Designing a nanobody against a DUF3263 domain-containing protein

The target is a DUF3263 domain-containing protein from an unclassified Rhodococcus: MLLKSDRAILDFALKWLPWGGGSDEDIMVGFGLSAVQFYSRLQAFLDSGARPQDLNETNVVELYRLCNSHLAQVRRLRK

The starting nanobody, numbered sequentially along its chain: DVQLVESGGGLVQAGGSLGLSCAASGTTISDADMGWYRQAPGKQREMVATSLSNGRTVYADSAKGRFTISRDNAKNTVYLQMNSLKPEDTAVYYCNYAVETRGGRYEDYWGQGTQVTVSS

Computed backbone of the complex, before any changes:
């Protein structure tokens, strides 16, 4: 099931993928989410197996890498 | 230096199976994304399967249900089991090693490739 909020998160991530993702400020302004919340929801969406017709498998790999990069940065900052 | 050596390619009849191997040296694969790509004559190289370092896998639509990527960290080797092969699968298959360097950027390393030919 593709929720409207998941669609919006996916669209934003795809838009900014070439630039390493959107800024934390834009994410907060646009979604009311921290970077952790945003990328965790994106990763959960990808894990669900949902694949809208405009999401090809190369983009899925790139989106997973984007999530991993941003979530790993948060883990480093906890120390 | 990272080196990747593919093996297991060959000639097979349609409907058949092949197992590919990619042995890595000069690095360990446990923290890297490993993948299989293919390139048919006159076409661009395309992703077939990716095993991400976090355990997730992604398959091209053309491979889903027929191909399985797997790893053996003890042997520092990644595999591609290919079943129900079709003439359209004919290509040179390349092993890919990709590791995050800085800021979400990835550096790719490639093997020399192994030929897979599927006859009708």
């Amino acid at each position: 099931m593709l929720l409207k909020s998941d669609r919006a998160i996916l669209d934003f991530a795809l838009k900014w993928l070439p630039w390493g993702g959107g800024s934390d400020e834009d994410i907060m302004v646009g979604f009311g989410l921290s970077a952790v919340q945003f990328y965790s929801r994106l990763q959960a969406f990808l894990d669900s197996g949902a694949r809208p017709q405009d999401l090809n498998e190369t983009n899925v790999v790139e989106l997973y890498r984007l999530c991993n990069s941003h979530l790993a940065q948060v883990r480093r900052l906890r120390k | 230096d990272v080196q990747l050596v593919e093996s297991g390619g060959g000639l097979v009849q349609a409907g058949g199976s092949l197992g590919l191997s990619c042995a890595a040296s000069g690095t360990t694969i446990s923290d890297a994304d490993m993948g299989w790509y293919r390139q048919a004559p006159g076409k661009q190289r395309e992703m077939v399967a990716t095993s991400l370092s976090n355990g997730r896998t992604v398959y091209a639509d053309s491979a889903k249900g027929r191909f399985t990527i797997s790893r053996d960290n003890a042997k520092n080797t990644v595999y591609l089991q290919m079943n129900s092969l079709k003439p359209e699968d004919t290509a040179v298959y390349y092993c890919n090693y990709a590791v995050e360097t800085r800021g979400g950027r990835y550096e790719d390393y490639w093997g020399q490739g192994t030929q897979v030919t599927v006859s009708s």

Every structure and binding outcome here is a computer prediction, and none has been measured in the laboratory.

The first candidate, E100L + G104H, alters the binder's CDR3, where Glu100 hydrogen-bonds to the target's Ser69 and Gly104 only grazes it. What happens to binding?

Prediction: It binds more tightly and becomes the current lead. Leu100 rests against the target's Asn68 and Ser69, while His104 makes a backbone hydrogen bond to Ser69 and reaches Gln73 and Arg76. Covering more of this helix probably helps, though neither edit is tested alone.

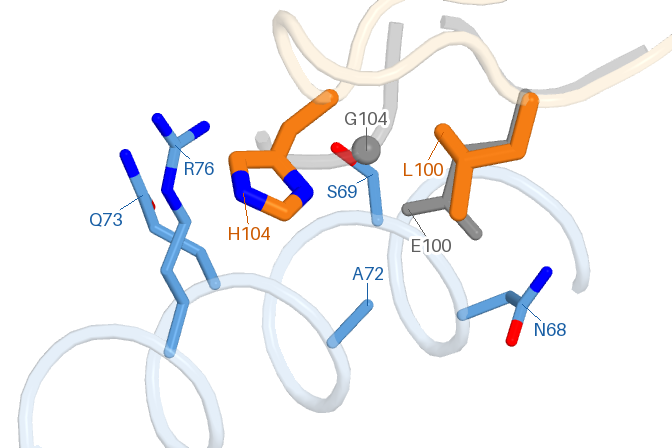
E100L and G104H by the target's Asn68, Ser69, Gln73 and Arg76, with old side chains gray, new ones orange and target residues blue. Each close-up shows one of several predicted models, with close polar atoms joined by dashes; only those that persist from model to model count as bonds in the text.

In CDR2, Asn54 brushes the target's Tyr64, and Val58 nestles against Glu57, Val60, Val61 and Tyr64. How does N54F + V58H fare?

Prediction: This candidate binds more weakly than the current lead. Phe54 meets Tyr64 and His58 hydrogen-bonds to Glu57, but the Val60 contact disappears, as does a salt bridge from the binder's Lys64 to Glu57. Histidine may suit this largely nonpolar patch less well than valine.

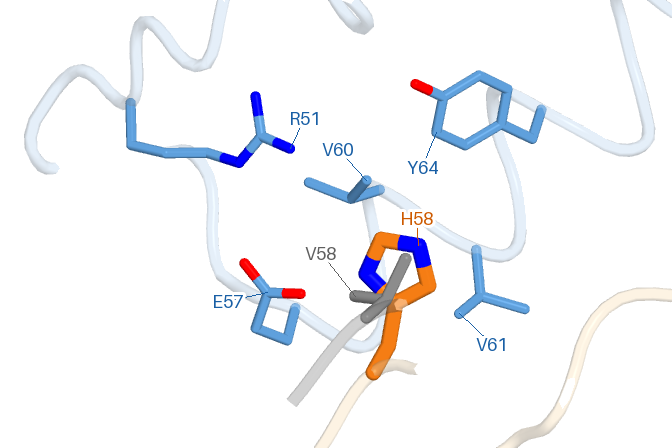
V58H beside the target's Glu57, Val60, Val61 and Tyr64.

Tyr59, also in CDR2, only skims the target's Glu57. What does Y59I do?

Prediction: Binding is about the same, and the edit is not kept. Ile59 is just as peripheral, so the target probably senses little difference.

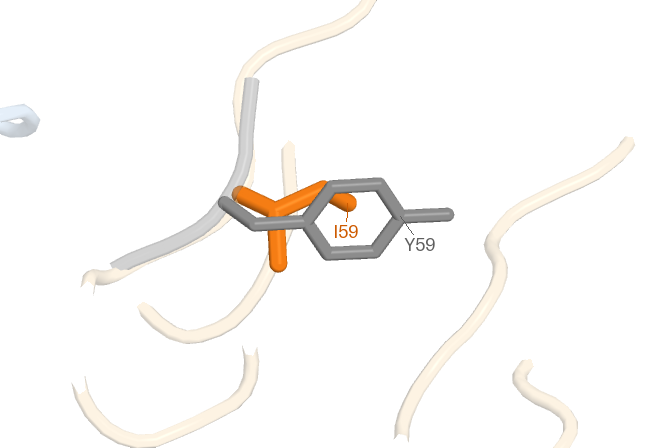
Y59I, with no target residue near enough to draw.

Arg56 in CDR2 forms a salt bridge with the target's Asp47. Leu100 lies against Asn68 and Ser69, and His104 spans Ser69, Gln73 and Arg76. What follows from R56Y + L100G + H104G?

Prediction: The candidate binds far more weakly, and cannot be placed reliably on the target. Removing both CDR3 side chains plausibly costs contact surface and loosens the loop, but their share cannot be separated from that of Tyr56.

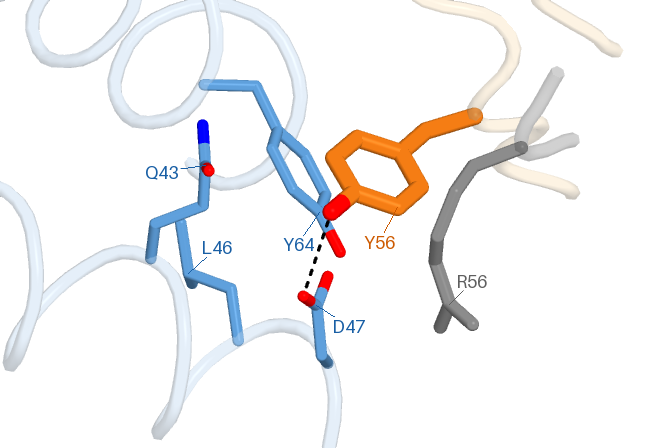
R56Y with the target's Gln43, Leu46, Asp47 and Tyr64.

Suppose Leu100 stays, and the edits fall on Arg56, partner of the target's Asp47, Val58 on the Val60 and Val61 patch, and His104 by Gln73 and Arg76. Where does R56Y + V58Y + H104G land?

Prediction: It binds much more weakly. Tyr58 keeps the valine's partners, but Tyr56 hardly reaches Asp47 or Tyr64, and Gly104 retains only a faint touch on Gln73. The binder's Met47 and Leu100 also lose contacts, suggesting a poorer fit across the site.

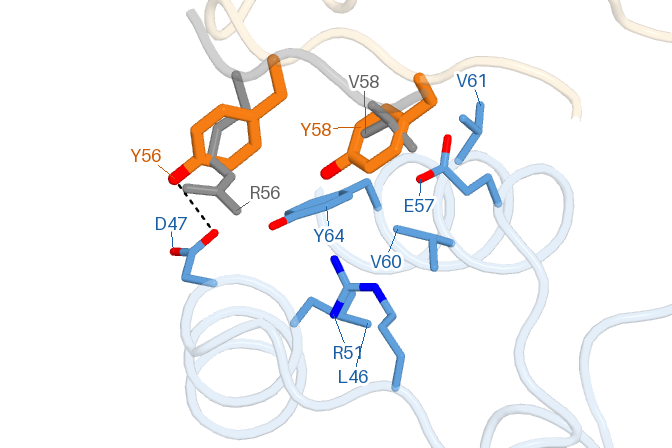
V58Y and R56Y among the target's Asp47, Glu57, Val60, Val61 and Tyr64.

Asp33 in CDR1 makes a salt bridge with the target's Arg65, and Leu52 in CDR2 leans on Tyr64. What comes of D33Y + L52Y?

Prediction: Binding is far weaker, with no trustworthy arrangement of the complex. The lost charge or crowding by two hydroxyl-bearing rings could be responsible, but there are no dependable contacts to decide by.

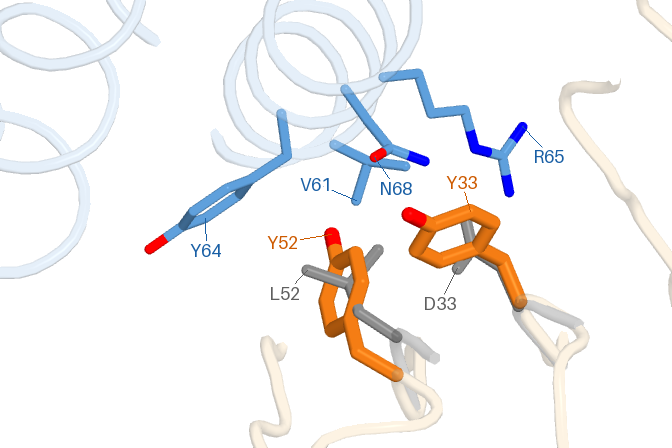
D33Y and L52Y overlaid on the earlier complex, near the target's Tyr64 and Arg65.

Tyr106 in CDR3 lies along the target's Arg65 and hydrogen-bonds to Asn68, while Leu52 touches Tyr64. What is the effect of L52D + Y106V?

Prediction: This one binds much more weakly, and its position on the target is uncertain. Aspartate would put a charge against an aromatic ring, and valine lacks tyrosine's reach and hydroxyl, so either edit could hurt.

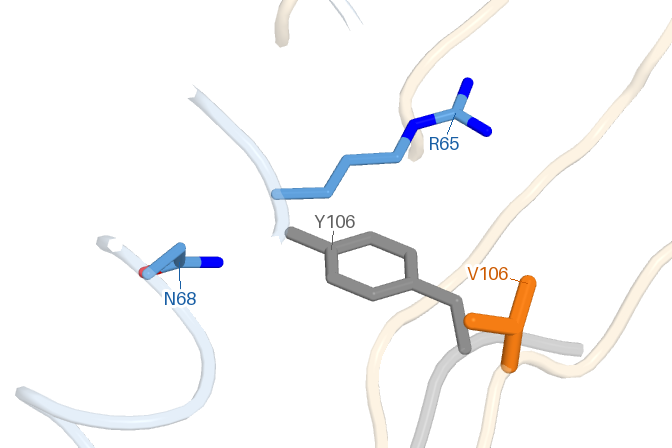
Y106V overlaid on the earlier complex, by the target's Arg65 and Asn68.

Arg102 in CDR3 makes a backbone hydrogen bond to the target's Arg76, bringing like charges together. Asp33 pairs with Arg65, and Leu52 meets Tyr64. How does D33E + L52F + R102Y compare?

Prediction: Binding is essentially unchanged, so the current lead stays. Glu33 preserves the salt bridge, Phe52 touches both Val61 and Tyr64, and Tyr102 gives up the hydrogen bond. Gains and losses may cancel.

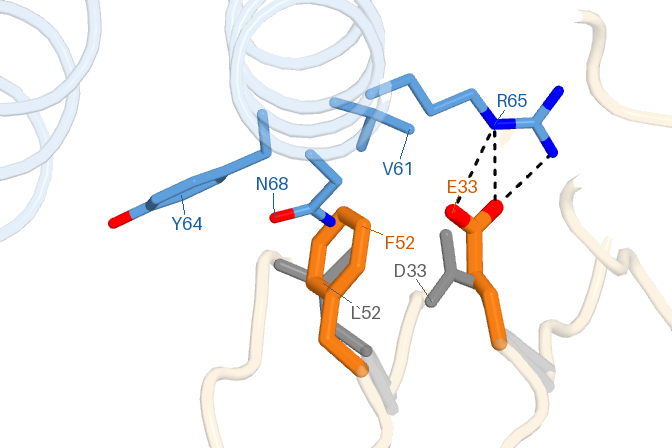
L52F and D33E near the target's Val61, Tyr64 and Arg65.

And what of L52F alone, replacing the leucine that sits against the target's Tyr64?

Prediction: It binds more tightly and becomes the current lead. Phe52 spans Val61 and Tyr64, although the binder's Asp33 fits less closely against Arg65. The larger nonpolar ring probably covers this patch better, and D33E and R102Y together appear to have masked the benefit.

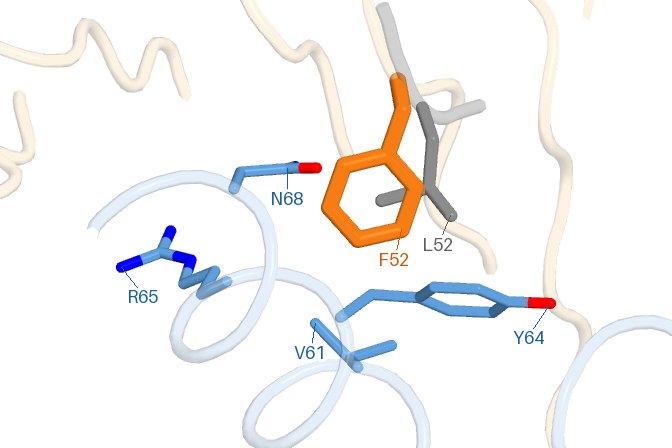
L52F beside the target's Val61 and Tyr64.

Val58 touches the target's acidic Glu57 as well as Val60, Val61 and Tyr64. What does V58R bring?

Prediction: The candidate binds far more weakly. Arg58 forms a salt bridge with Glu57, but abandons the nonpolar contacts and approaches the target's positively charged Arg51. The new charge pair apparently cannot repay those costs.

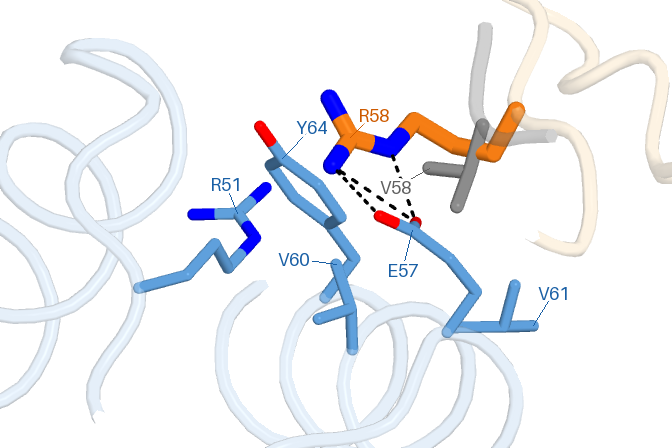
V58R among the target's Arg51, Glu57, Val60, Val61 and Tyr64.

In the current lead, Arg56 hydrogen-bonds to the target's Gln43, touches Tyr64 and pairs with Asp47. Tyr106 still engages Arg65 and Asn68. How does R56S + Y106F turn out?

Prediction: Binding is much weaker, and no reliable complex emerges. Serine offers little surface to Tyr64, and phenylalanine lacks the hydroxyl that probably bonds to Asn68. Either loss might matter.

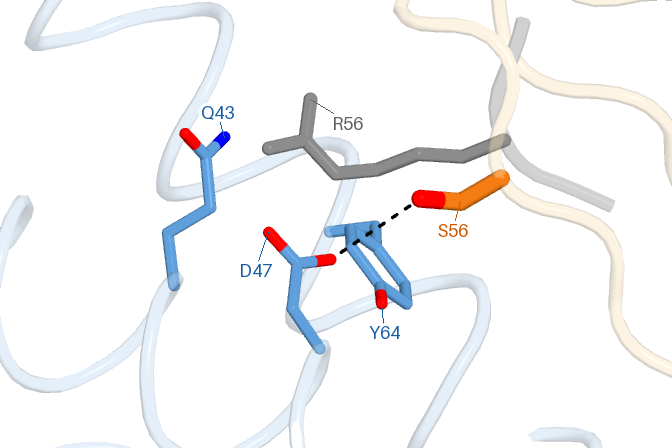
R56S with the target's Gln43, Asp47 and Tyr64.

Asn54 in CDR2 now grazes the target's Asn68. In CDR3, Asn96 grazes Arg65 and Thr101 has no lasting contact. What does N54S + N96Q + T101G do?

Prediction: It binds more tightly, and all three edits pass into the current lead. Ser54 and Gly101 stay clear of the target and Gln96 remains marginal, while the binder's His104 gains contact with Ala72. CDR3 may settle differently, but the contacts do not really explain the gain.

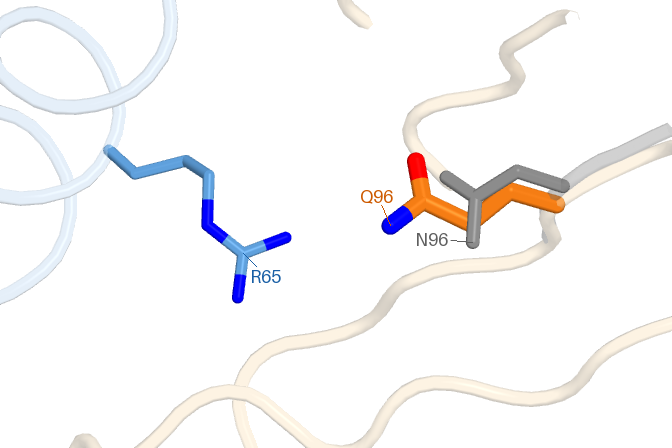
N96Q near the target's Arg65.

Ser30 in CDR1 makes no consistent contact with the target. What about S30R?

Prediction: Binding holds about level, and the edit is dropped. Arg30 finds no partner either. The binder's His104 loses its Ala72 contact, which suggests that this contact alone counts for little.

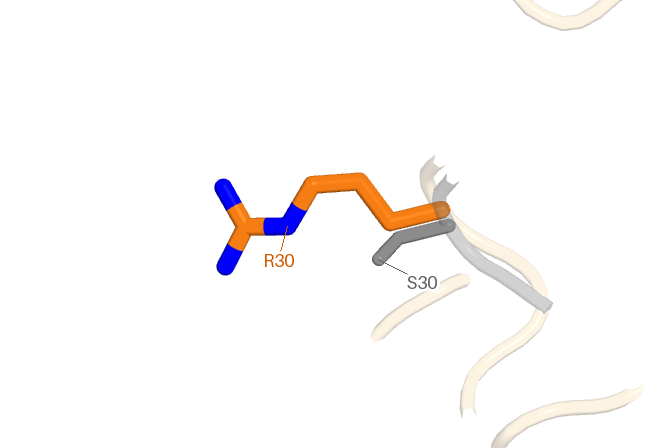
S30R, with no target residue close enough to show.

Its neighbor Asp31 also stays off the target. How does S30R + D31T do?

Prediction: It binds about as well as the current lead, which stands. Neither new residue engages the target, probably explaining why a more positive CDR1 makes no difference.

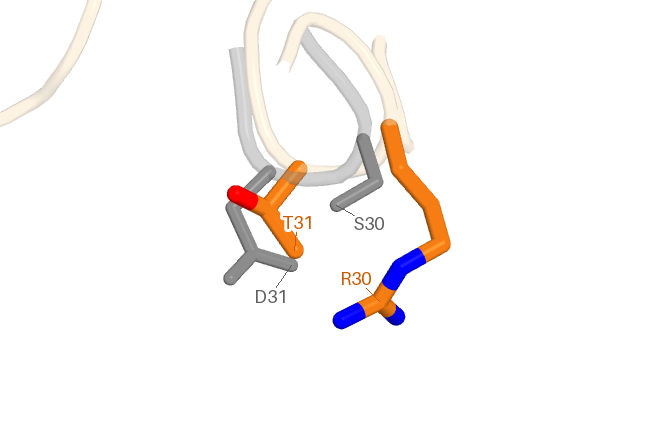
S30R and D31T, with no target residue in drawing range.

Arg56 engages the target's Gln43, Asp47 and Tyr64. What happens with R56I on its own?

Prediction: Binding is about the same, and the current lead keeps arginine. Ile56 retains only the Tyr64 contact. The salt bridge and hydrogen bond therefore seem dispensable, perhaps because exposed polar groups are nearly as well satisfied by water. Their loss alone is unlikely to explain the earlier candidates edited here.

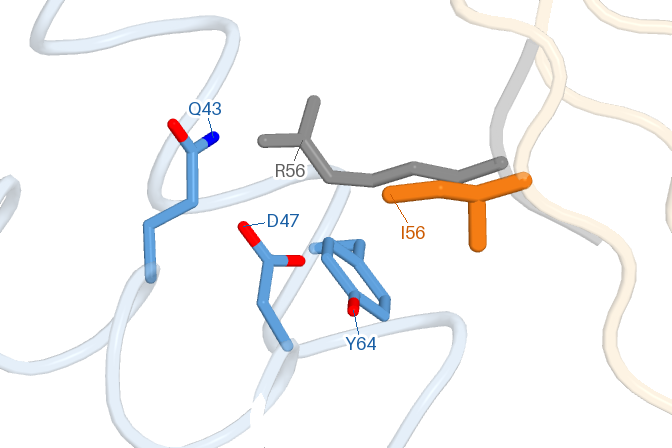
R56I by the target's Gln43, Asp47 and Tyr64.

Neither Ser30 in CDR1 nor Gly103 in CDR3 holds on to the target. What results from S30R + G103S?

Prediction: There is no appreciable change in binding, and neither edit is kept. Both residues remain out of contact, and the loop seems to tolerate a small side chain at 103.

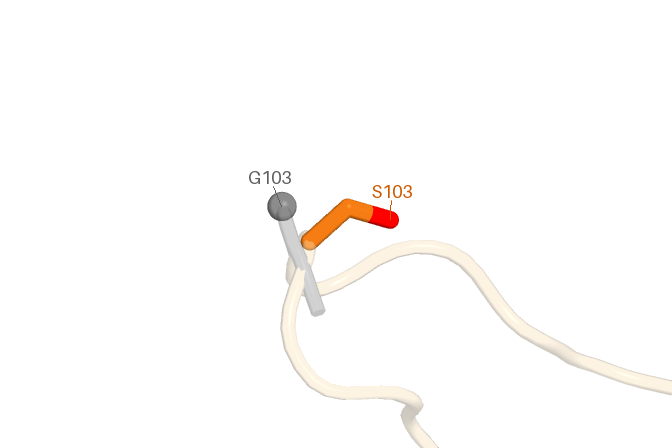
G103S, with no target residue near enough to appear.

Asp108 in CDR3 forms a salt bridge with the target's Arg65, Tyr59 skims Glu57, and Arg56 reaches Gln43, Asp47 and Tyr64. What do we expect from R56Y + Y59P + D108V?

Prediction: It binds far more weakly. Tyr56 keeps only Tyr64, Pro59 stays peripheral, and Val108 leaves Arg65, which the binder's Asp33 and Gln96 take up. The binder's Val58 loses Val60 and Tyr64, and its Met47 loses Val61. Proline may distort the strand carrying Val58, though any of the edits could contribute.

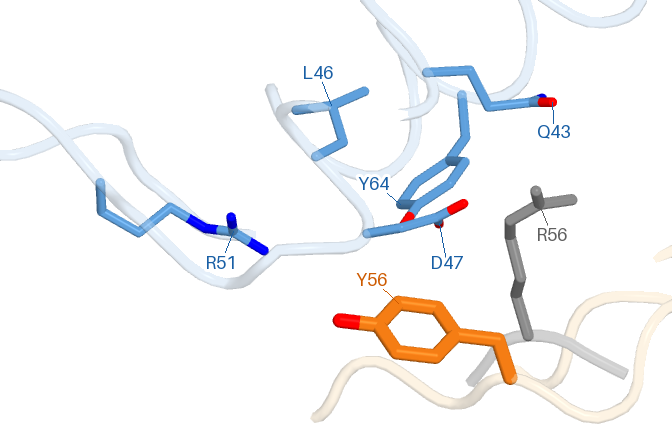
R56Y near the target's Gln43, Asp47, Arg51 and Tyr64.

Leu100 covers the target's Asn68 and Ser69, while Tyr106 rests on Arg65 and Asn68 and hydrogen-bonds to the latter. How does L100V + Y106K fare?

Prediction: Binding is much weaker. Val100 reaches only Ser69, and Lys106 sets a positive charge against Arg65. Both lose Asn68, and the binder's His104 loses its Ser69 hydrogen bond and Ala72 contact. Repulsion and shorter reach probably unseat CDR3.

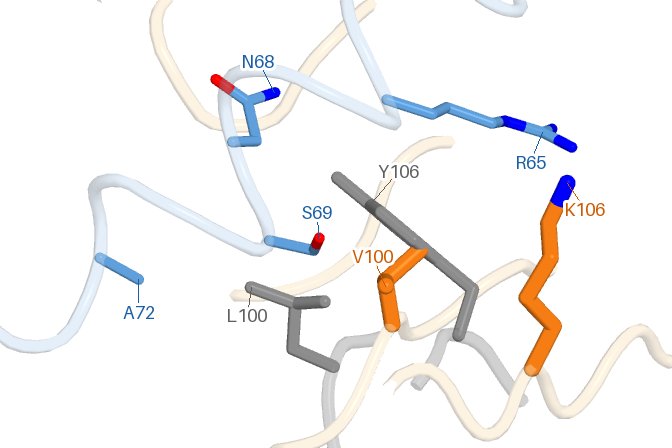
Y106K and L100V along the target's Arg65, Asn68, Ser69 and Ala72.

The best design overall carries L52F + N54S + N96Q + E100L + T101G + G104H. It is predicted to bind far more tightly than the start, with moderate confidence in the modelled interface.

Its sequence is: DVQLVESGGGLVQAGGSLGLSCAASGTTISDADMGWYRQAPGKQREMVATSFSSGRTVYADSAKGRFTISRDNAKNTVYLQMNSLKPEDTAVYYCQYAVLGRGHRYEDYWGQGTQVTVSS

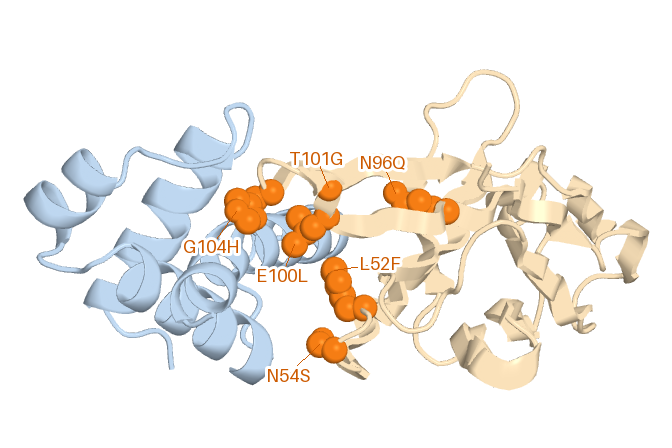
The final complex, with the target pale blue, the binder pale orange and side chains that differ from the start as orange spheres.

So what does this target want? The predictions favor nonpolar cover for its helical patch of Val60, Val61 and Tyr64. The binder supplies a compact valine at 58 and a phenylalanine at 52, supported by Met47 and Thr50. Position 56 accepts arginine or isoleucine, both touching Tyr64, and need not pair with Asp47.

Farther along the helix, the favored CDR3 has leucine at 100 against the target's Asn68 and Ser69, histidine at 104 reaching Gln73 and Arg76, and tyrosine at 106 on Arg65 and Asn68. Salt bridges join the binder's Asp108 to the target's Arg65 and the binder's Lys64 to the target's Glu57. These positions were never varied alone, so their individual worth is less certain.

The clearest thing to avoid is arginine at 58, which trades nonpolar contact for a charge pair. Combinations that shrink 100 or 104, replace Tyr106, or put tyrosine at 56 are also predicted to bind much more weakly, while the edits tried at 30, 31 and 103, away from the target, offer no predicted gain.